Target, a DUF6301 family protein from Nocardia: MQADIEGAVRIARIARDFEWTWGQDDIERFRLAAGWTLLRRGDYGNTSLSTDLRVNLNQANAYSNRRYIRGSTGRNESLERLSINITDVARDADDALTAALSKSFDQLAEKLTREFGLPSHTESKPGAEIGWVEYDHVVNVMTGSTYLLLEVVNPRRWRERQEFDDED

Starting binder, a 73-residue minibinder: LTEEEFYQRAKAALKEFFQEAGISDKVLDEVMKKLEKYKDNPDEVLDNIEKQFRKYGIDDDEAFNFFDEIDDQ

The predicted pose of the binder on its target:
């Protein structure tokens, strides 16, 4: 299992310094700032990007606010979040992989805490998570089943996600 | 699409996705019950599906493809 910790820190730093509007233009603006390549663009703004990270699935995904009515235009389509694979993505989990991901999470969390200060939230293992909520962006690191993910999240979307977690 | 047509399509897509992922019918039934309270609001249906994907540890790239396919209609 490979983890690109230094690459993840660099991307988080770019996200911190980025002037977020959370409109669809942010996808291209951020892609250029990070030096990434467009892989695929959906009609309603869901976009996949190739990153420069040294991992087996070097992809980032941009999730846009979707409308259920096809062809709806003139609405304020917003970018909801950007997710970045920062470790290898494996097919199946085992104890050795879980331990390796935990170690990589701790390394990244330490570096980001030094860079950004005290986190706004943490979640202990299993499923470790750490994040920094700012006025115009959220940086979050979360543990998936077979990988770690770096997220940059629209603060409005982040608040909505927290509300759904409280309901059930 | 109407809200009902969207909901039925989302349910069908989610059922197929869970079956292909090997997720148990018990988990699928629980998720479907939770979605029913949001059936008249497509944005909330999608938000709850995303919440369930996080809860059950669905890979981000698989989740991304699911949402992209739903939008492709």
């Amino acid at each position: 299992m490979q983890a690109d910790i230094e690459g993840a820190v660099r991307i988080a730093r770019i996200a911190r310094d980025f002037e977020w509007t959370w409109g669809q233009d942010d996808i291209e603006r951020f892609r250029l700032a990070a030096g990434w390549t467009l892989l695929r663009r959906g009609d309603y703004g869901n976009t996949s990007l190739s990153t420069d990270l040294r991992v087996n699935l070097n992809q980032a995904n941009a999730y846009s606010n979707r409308r259920y009515i096809r062809g709806s235009t003139g609405r304020n389509e917003s970018l909801e979040r950007l997710s970045i694979n920062i470790t290898d993505v494996a097919r199946d989990a085992d104890d050795a992989l879980t331990a390796a991901l935990s170690k990589s999470f701790d390394q990244l969390a330490e570096k980001l805490t030094r860079e950004f200060g005290l986190p706004s939230h943490t979640e202990s293992k299993p499923g470790a998570e750490i994040g920094w909520v700012e006025y115009d962006h959220v940086v979050n690191v979360m543990t998936g089943s077979t990988y770690l993910l770096l997220e940059v999240v629209n603060p409005r979307r982040w608040r909505e996600r927290q509300e759904f977690d409280d309901e059930d | 699409l109407t809200e009902e047509e969207f909901y039925q399509r989302a349910k069908a897509a989610l059922k197929e996705f869970f079956q292909e992922a090997g997720i148990s019918d018990k988990v699928l039934d629980e998720v479907m019950k939770k979605l029913e309270k949001y059936k008249d609001n497509p944005d909330e249906v999608l938000d709850n599906i995303e919440k369930q994907f996080r809860k059950y540890g669905i890979d981000d790239d698989e989740a991304f493809n699911f949402f992209d396919e739903i939008d492709d209609q």

The site spans a sheet of target strands, their neighboring loops and a helix running through R157 to D165. Every effect below is computed from modelled structures, and none has been confirmed by experiment. Substitutions are always in the binder, and each mutant is compared with the template, the best design so far.

## Mutant 1

Problem: The starting binder has no reliable placement on the target. What does F6->Y + L46->Q + F64->A + D72->P, spread over three helices, do?

Solution: The combination is predicted to be deleterious and is dropped. Placement stays uncertain, so contacts cannot explain why.

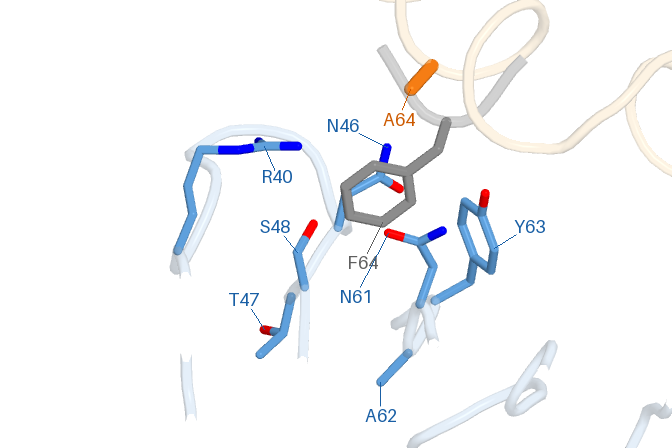
F64->A near target R40, N46, S48 and N61, with the old side chain gray, the new one orange and target residues blue. Here and below, any dashes link polar atoms that lie close in one sampled model; the discussion ignores those that don't recur across predictions.

## Mutant 2

Problem: What follows from R54->L + D60->N, removing charges from helices 3 and 4?

Solution: Predicted affinity is much higher, making this the template. L54 nestles against target M142, Y147 and L149, while N60 hydrogen-bonds to target N61, S83 and N85. This largely nonpolar patch probably prefers uncharged partners, though the substitutions share the credit.

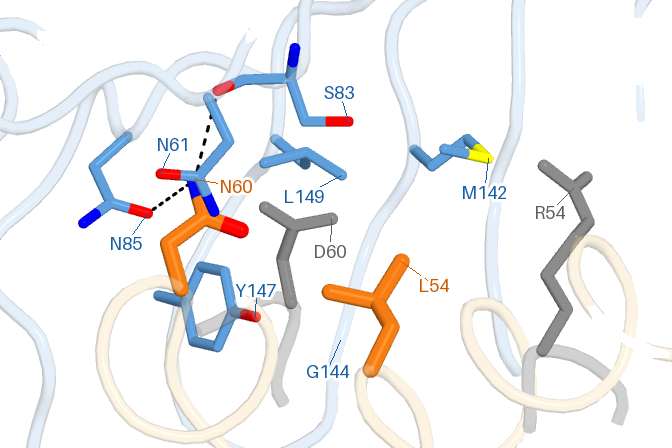
R54->L and D60->N with target N61, N85, M142, Y147 and L149.

## Mutant 3

Problem: Binder N60 makes those hydrogen bonds, and D68 bonds to the backbone of target D43. How does N60->L + D68->E fare?

Solution: It is predicted to be strongly deleterious, and the binder no longer settles convincingly. Neither substitution can be blamed individually.

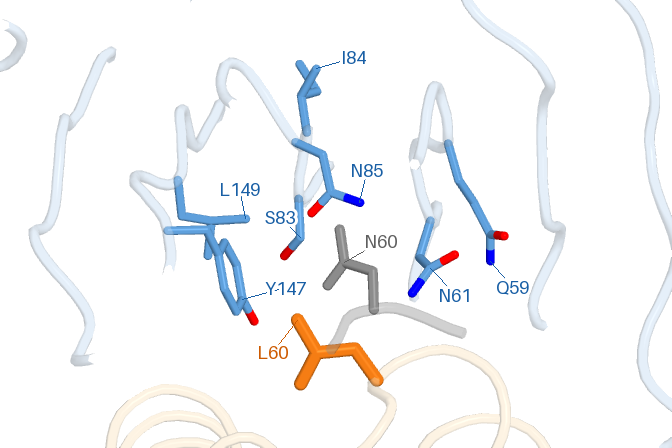
N60->L overlaid on the template's pose, near target N61, S83 and N85.

## Mutant 4

Problem: Binder L1 has no lasting partner, and F6 in helix 1 rests on target R67. What about L1->K + F6->S?

Solution: Predicted affinity is much lower. K1 stays free, while S6 reaches target Y68 and I69. Losing the aromatic ring may weaken packing here or within the binder.

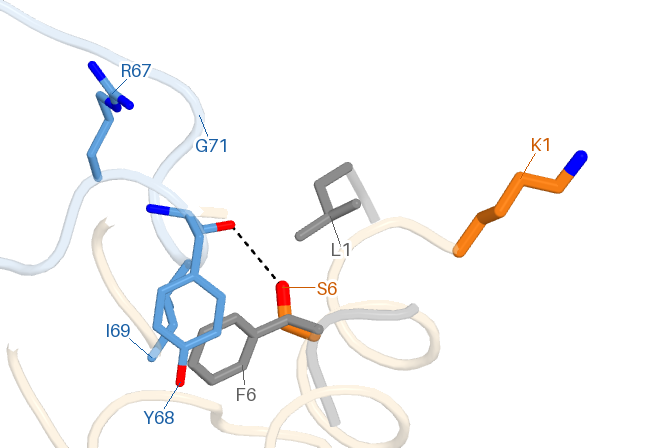
L1->K and F6->S with target R67, Y68 and I69.

## Mutant 5

Problem: Binder E44 in helix 3 pairs with target R157 and touches F164; D68 bonds to the target D43 backbone. What does E44->L + D68->E bring?

Solution: The pair is predicted to be beneficial and is carried forward. L44 lies against target E160, R161 and F164, plausibly trading a salt bridge for nonpolar packing. The longer E68 keeps its bond and adds one to target N46.

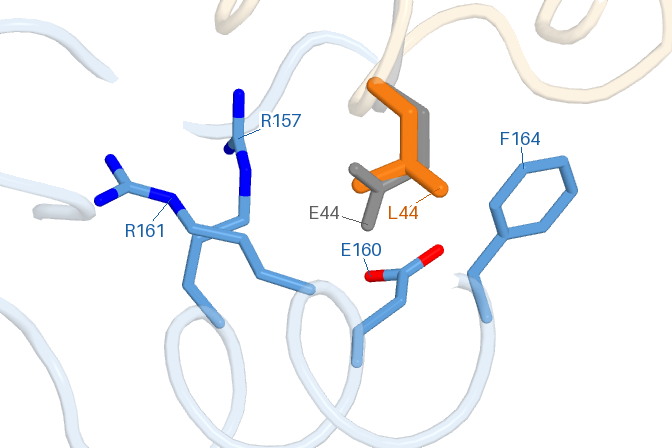
E44->L with target R157, E160, R161 and F164.

## Mutant 6

Problem: Binder D43 touches target R157 but sits near the like-charged E160; terminal Q73 grazes target Y44. Does D43->G + Q73->N matter?

Solution: It is predicted to be neutral, so the template stays. G43 scarcely reaches R157, and N73 has no partner. Relieved repulsion may offset lost contact.

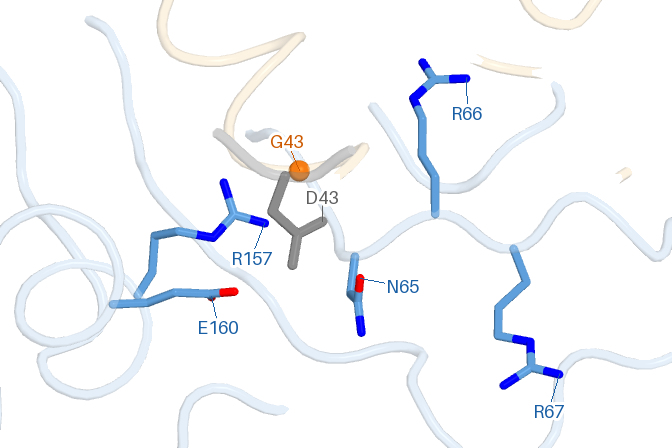
D43->G with target R66, R157 and E160.

## Mutant 7

Problem: Binder Y56 brushes target S145, and loop residue D59 meets target L57 and V89. How does Y56->N + D59->F compare?

Solution: Predicted affinity falls sharply. N56 still brushes S145, and F59 extends to target A90 and R91, so the contacts offer little explanation. Aspartate may have stabilized the start of helix 4.

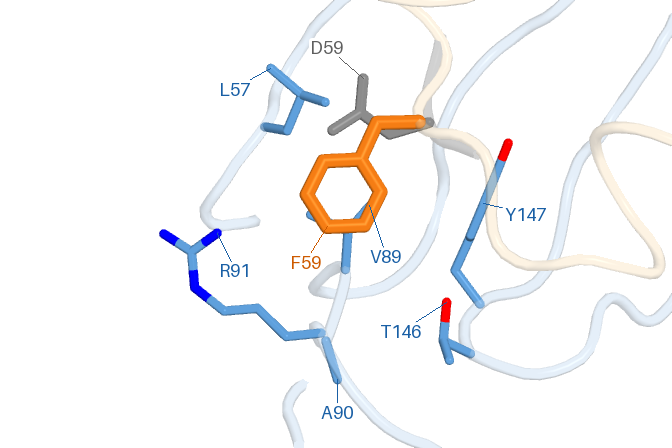
D59->F with target L57, V89, A90 and R91.

## Mutant 8

Problem: Binder D47 pairs with target R81, R157 and R161, K51 skims target E129, I58 bonds through its backbone to target Y147, and F64 covers target R40, N46, T47, S48 and N61. What comes of D47->H + K51->R + I58->V + F64->G?

Solution: The set is predicted to be highly deleterious. R51 gains a salt bridge to E129 and V58 keeps the backbone bond, but H47 reaches only R161 and G64 only N46. Lost charge pairing and aromatic packing are the likely costs.

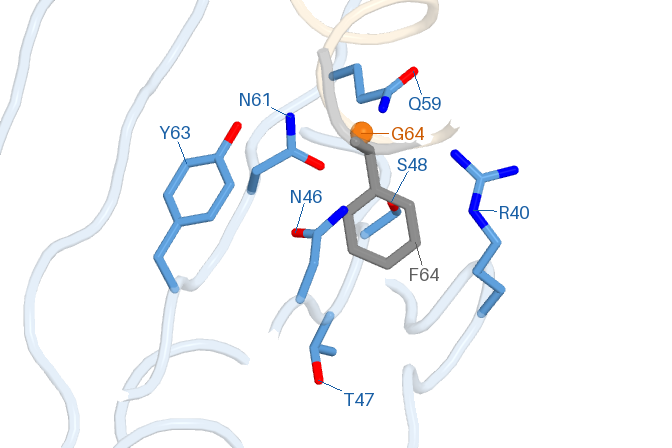
F64->G with target R40, N46, T47, S48 and N61.

## Mutant 9

Problem: Binder loop residue Y38 leans on target F164, and F64 lies across the sheet. What is the effect of Y38->N + F64->E?

Solution: Predicted affinity is far lower, with no dependable pose. Both rings are gone, and burying glutamate in place of F64 is probably costly.

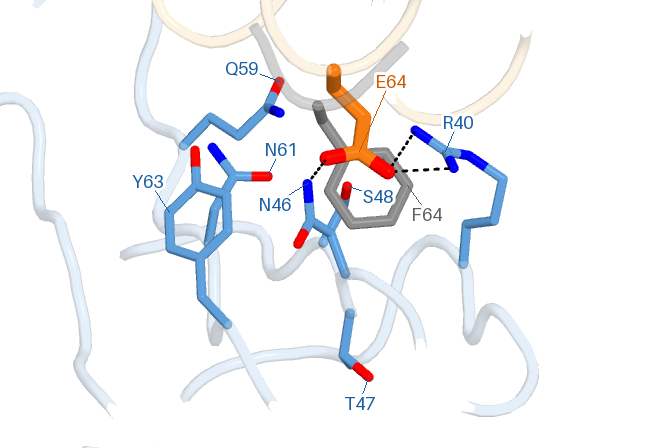
F64->E with target R40, T47, S48 and N61.

## Mutant 10

Problem: Binder N60 bonds to target N61, S83 and N85, and F67 rests on target Y63. What does N60->Q + F67->I change?

Solution: The predicted effect is neutral, and the template stands. Q60 bonds to target N61 and Y147 and touches L149, while I67 still meets Y63. The new contacts seem to replace the old ones evenly.

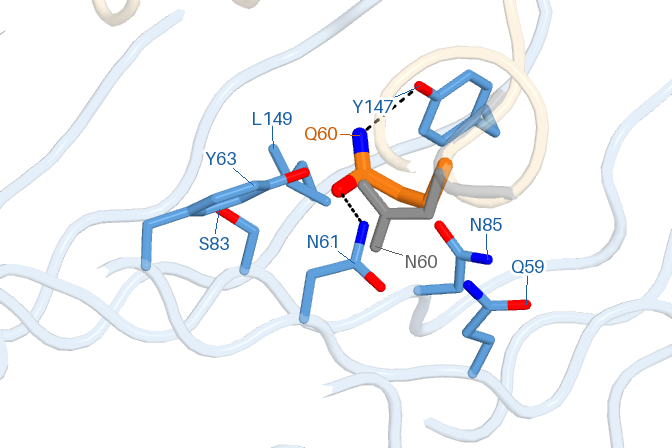
N60->Q with target N61, N85, Y147 and L149.

## Mutant 11

Problem: Binder L44 contacts target E160, R161 and F164, while Y56 is marginal at target S145. How does L44->W + Y56->N do?

Solution: Predicted affinity is lower. W44 retains only F164, and binder D47 loses its bridge to target R81. Tryptophan may be too bulky, although N56, still marginal, could contribute.

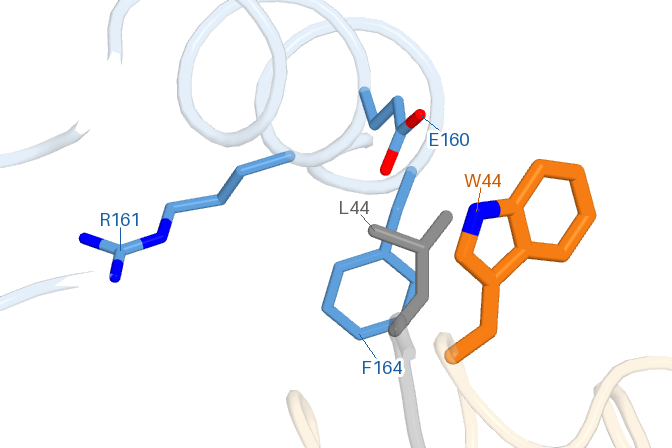
L44->W with target E160, R161 and F164.

## Mutant 12

Problem: Binder E50 pairs with target R81 and bonds to S83, close to E151; E68 bonds to target D43 and N46. What happens with E50->M + E68->K?

Solution: This mutant is predicted to be deleterious. M50 touches only target Y63, and K68 finds no partner. The lost polar bonds apparently outweigh any relief from repulsion by E151.

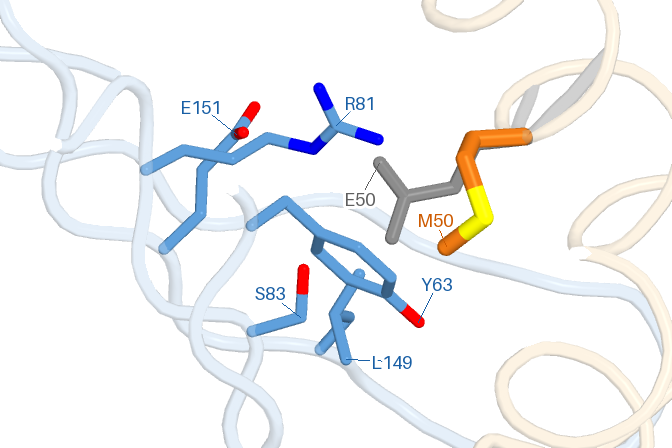
E50->M with target Y63, R81, S83 and E151.

## Mutant 13

Problem: Binder G57 makes a backbone bond to target S145, and N65 hydrogen-bonds to target R40. Where does G57->L + N65->W lead?

Solution: Predicted affinity drops steeply, and placement becomes uncertain. The loop may need glycine's flexibility, or tryptophan may crowd R40.

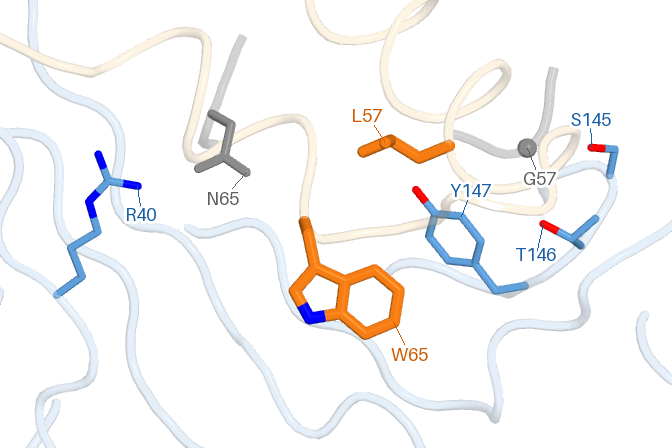
G57->L and N65->W overlaid on the template's pose, near target R40 and S145.

## Mutant 14

Problem: In helix 4, N60 bonds to the target sheet, A63 and I70 graze target Y63 and R66 respectively, and D72 bonds to target Y44. What results from N60->L + A63->T + I70->L + D72->K?

Solution: Predicted affinity is higher, and this becomes the template. L60 keeps the backbone bond to target N61 and packs against S83, I84, N85 and L149. K72 rests on Y44, while T63 and L70 contribute little contact. Nonpolar packing may help, but N60->L also appears in mutant 3, so its value seems to depend on the surrounding sequence.

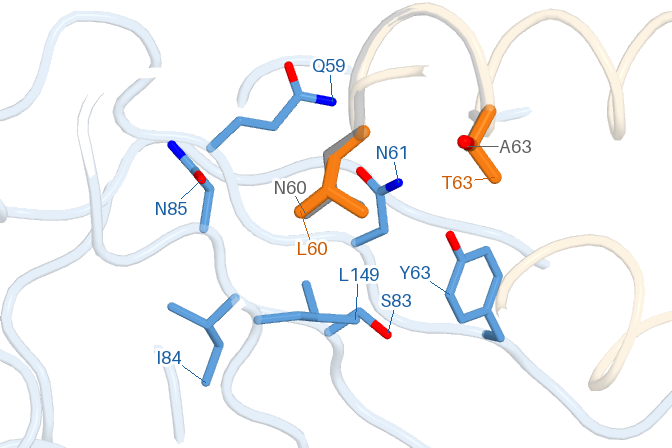
N60->L and A63->T with target Y63, S83, I84, N85 and L149.

## Mutant 15

Problem: Binder D43 now forms a salt bridge with target R157, and L46 touches target R66. What does D43->G + L46->Q do?

Solution: Predicted affinity is about unchanged, and the template is kept. G43 preserves a backbone bond to R157, and Q46 adds a hydrogen bond to R66. Again the aspartate side chain looks dispensable.

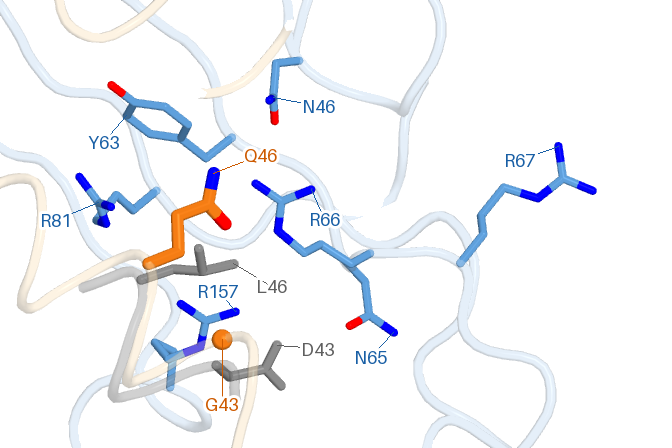
D43->G and L46->Q with target R66 and R157.

## Mutant 16

Problem: Binder E3 in helix 1 lacks a steady partner, and D43 pairs with target R157. How does E3->D + D43->E turn out?

Solution: It is predicted to be neutral and is not adopted. D3 pairs with target R67, while E43 keeps R157 and reaches the backbone of target R66 and R67. These contacts may be too exposed to add much.

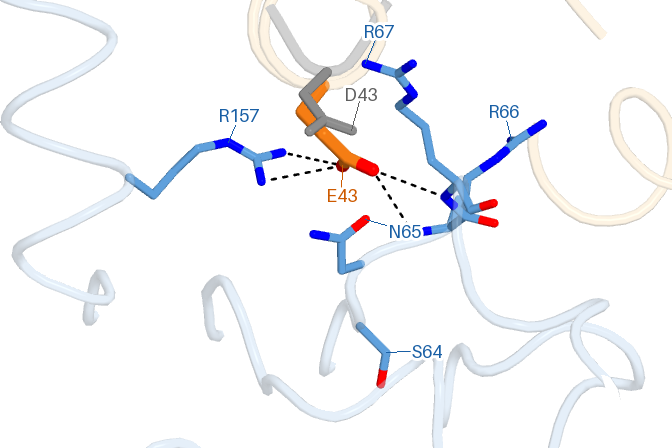
D43->E with target N65, R66, R67 and R157.

## Mutant 17

Problem: Binder D47 bridges target R81, R157 and R161, and N65 bonds to target R40. What is the outcome of D47->A + N65->M?

Solution: The pair is predicted to be severely deleterious, leaving no trustworthy pose. Alanine cannot balance the arginine cluster, a likely cause alongside the lost bond to R40.

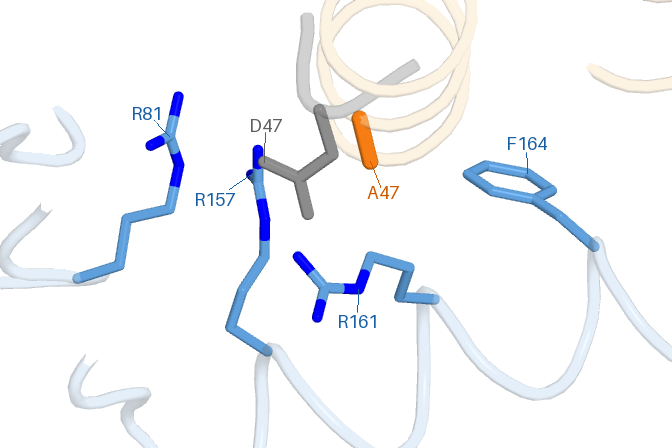
D47->A with target R81, R157, R161 and F164.

## What the target wants

The best design is mutant 14, with predicted affinity far above the start: LTEEEFYQRAKAALKEFFQEAGISDKVLDEVMKKLEKYKDNPDLVLDNIEKQFLKYGIDLDETFNFFEELDKQ

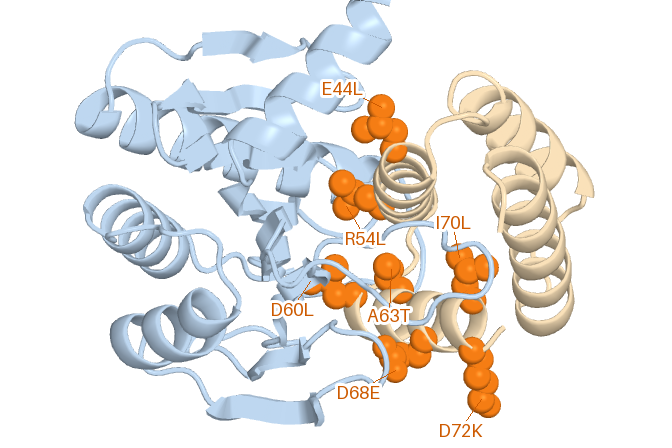
The final complex, with the target pale blue, the binder pale orange and side chains differing from the start as orange spheres.

The predictions favor an interface carried by binder helices 3 and 4, although no substitution is tested alone. Nonpolar side chains suit binder L54 against target M142, Y147 and L149, L44 against target F164, and F64 across the sheet near target S48. Binder position 60 accepts an amide or, in the right context, leucine.

Acidic side chains are favored at binder D47 and E50, facing the target's arginines, and at E68 beside the target loop around D43. Binder position 43 tolerates glycine, aspartate or glutamate.

The models argue against removing the rings at binder F6, Y38 and F64, neutralizing D47 or E50, or reversing the charge at E68. Bulky replacements at L44, G57, D59 and N65 also appear only in mutants with lower predicted affinity.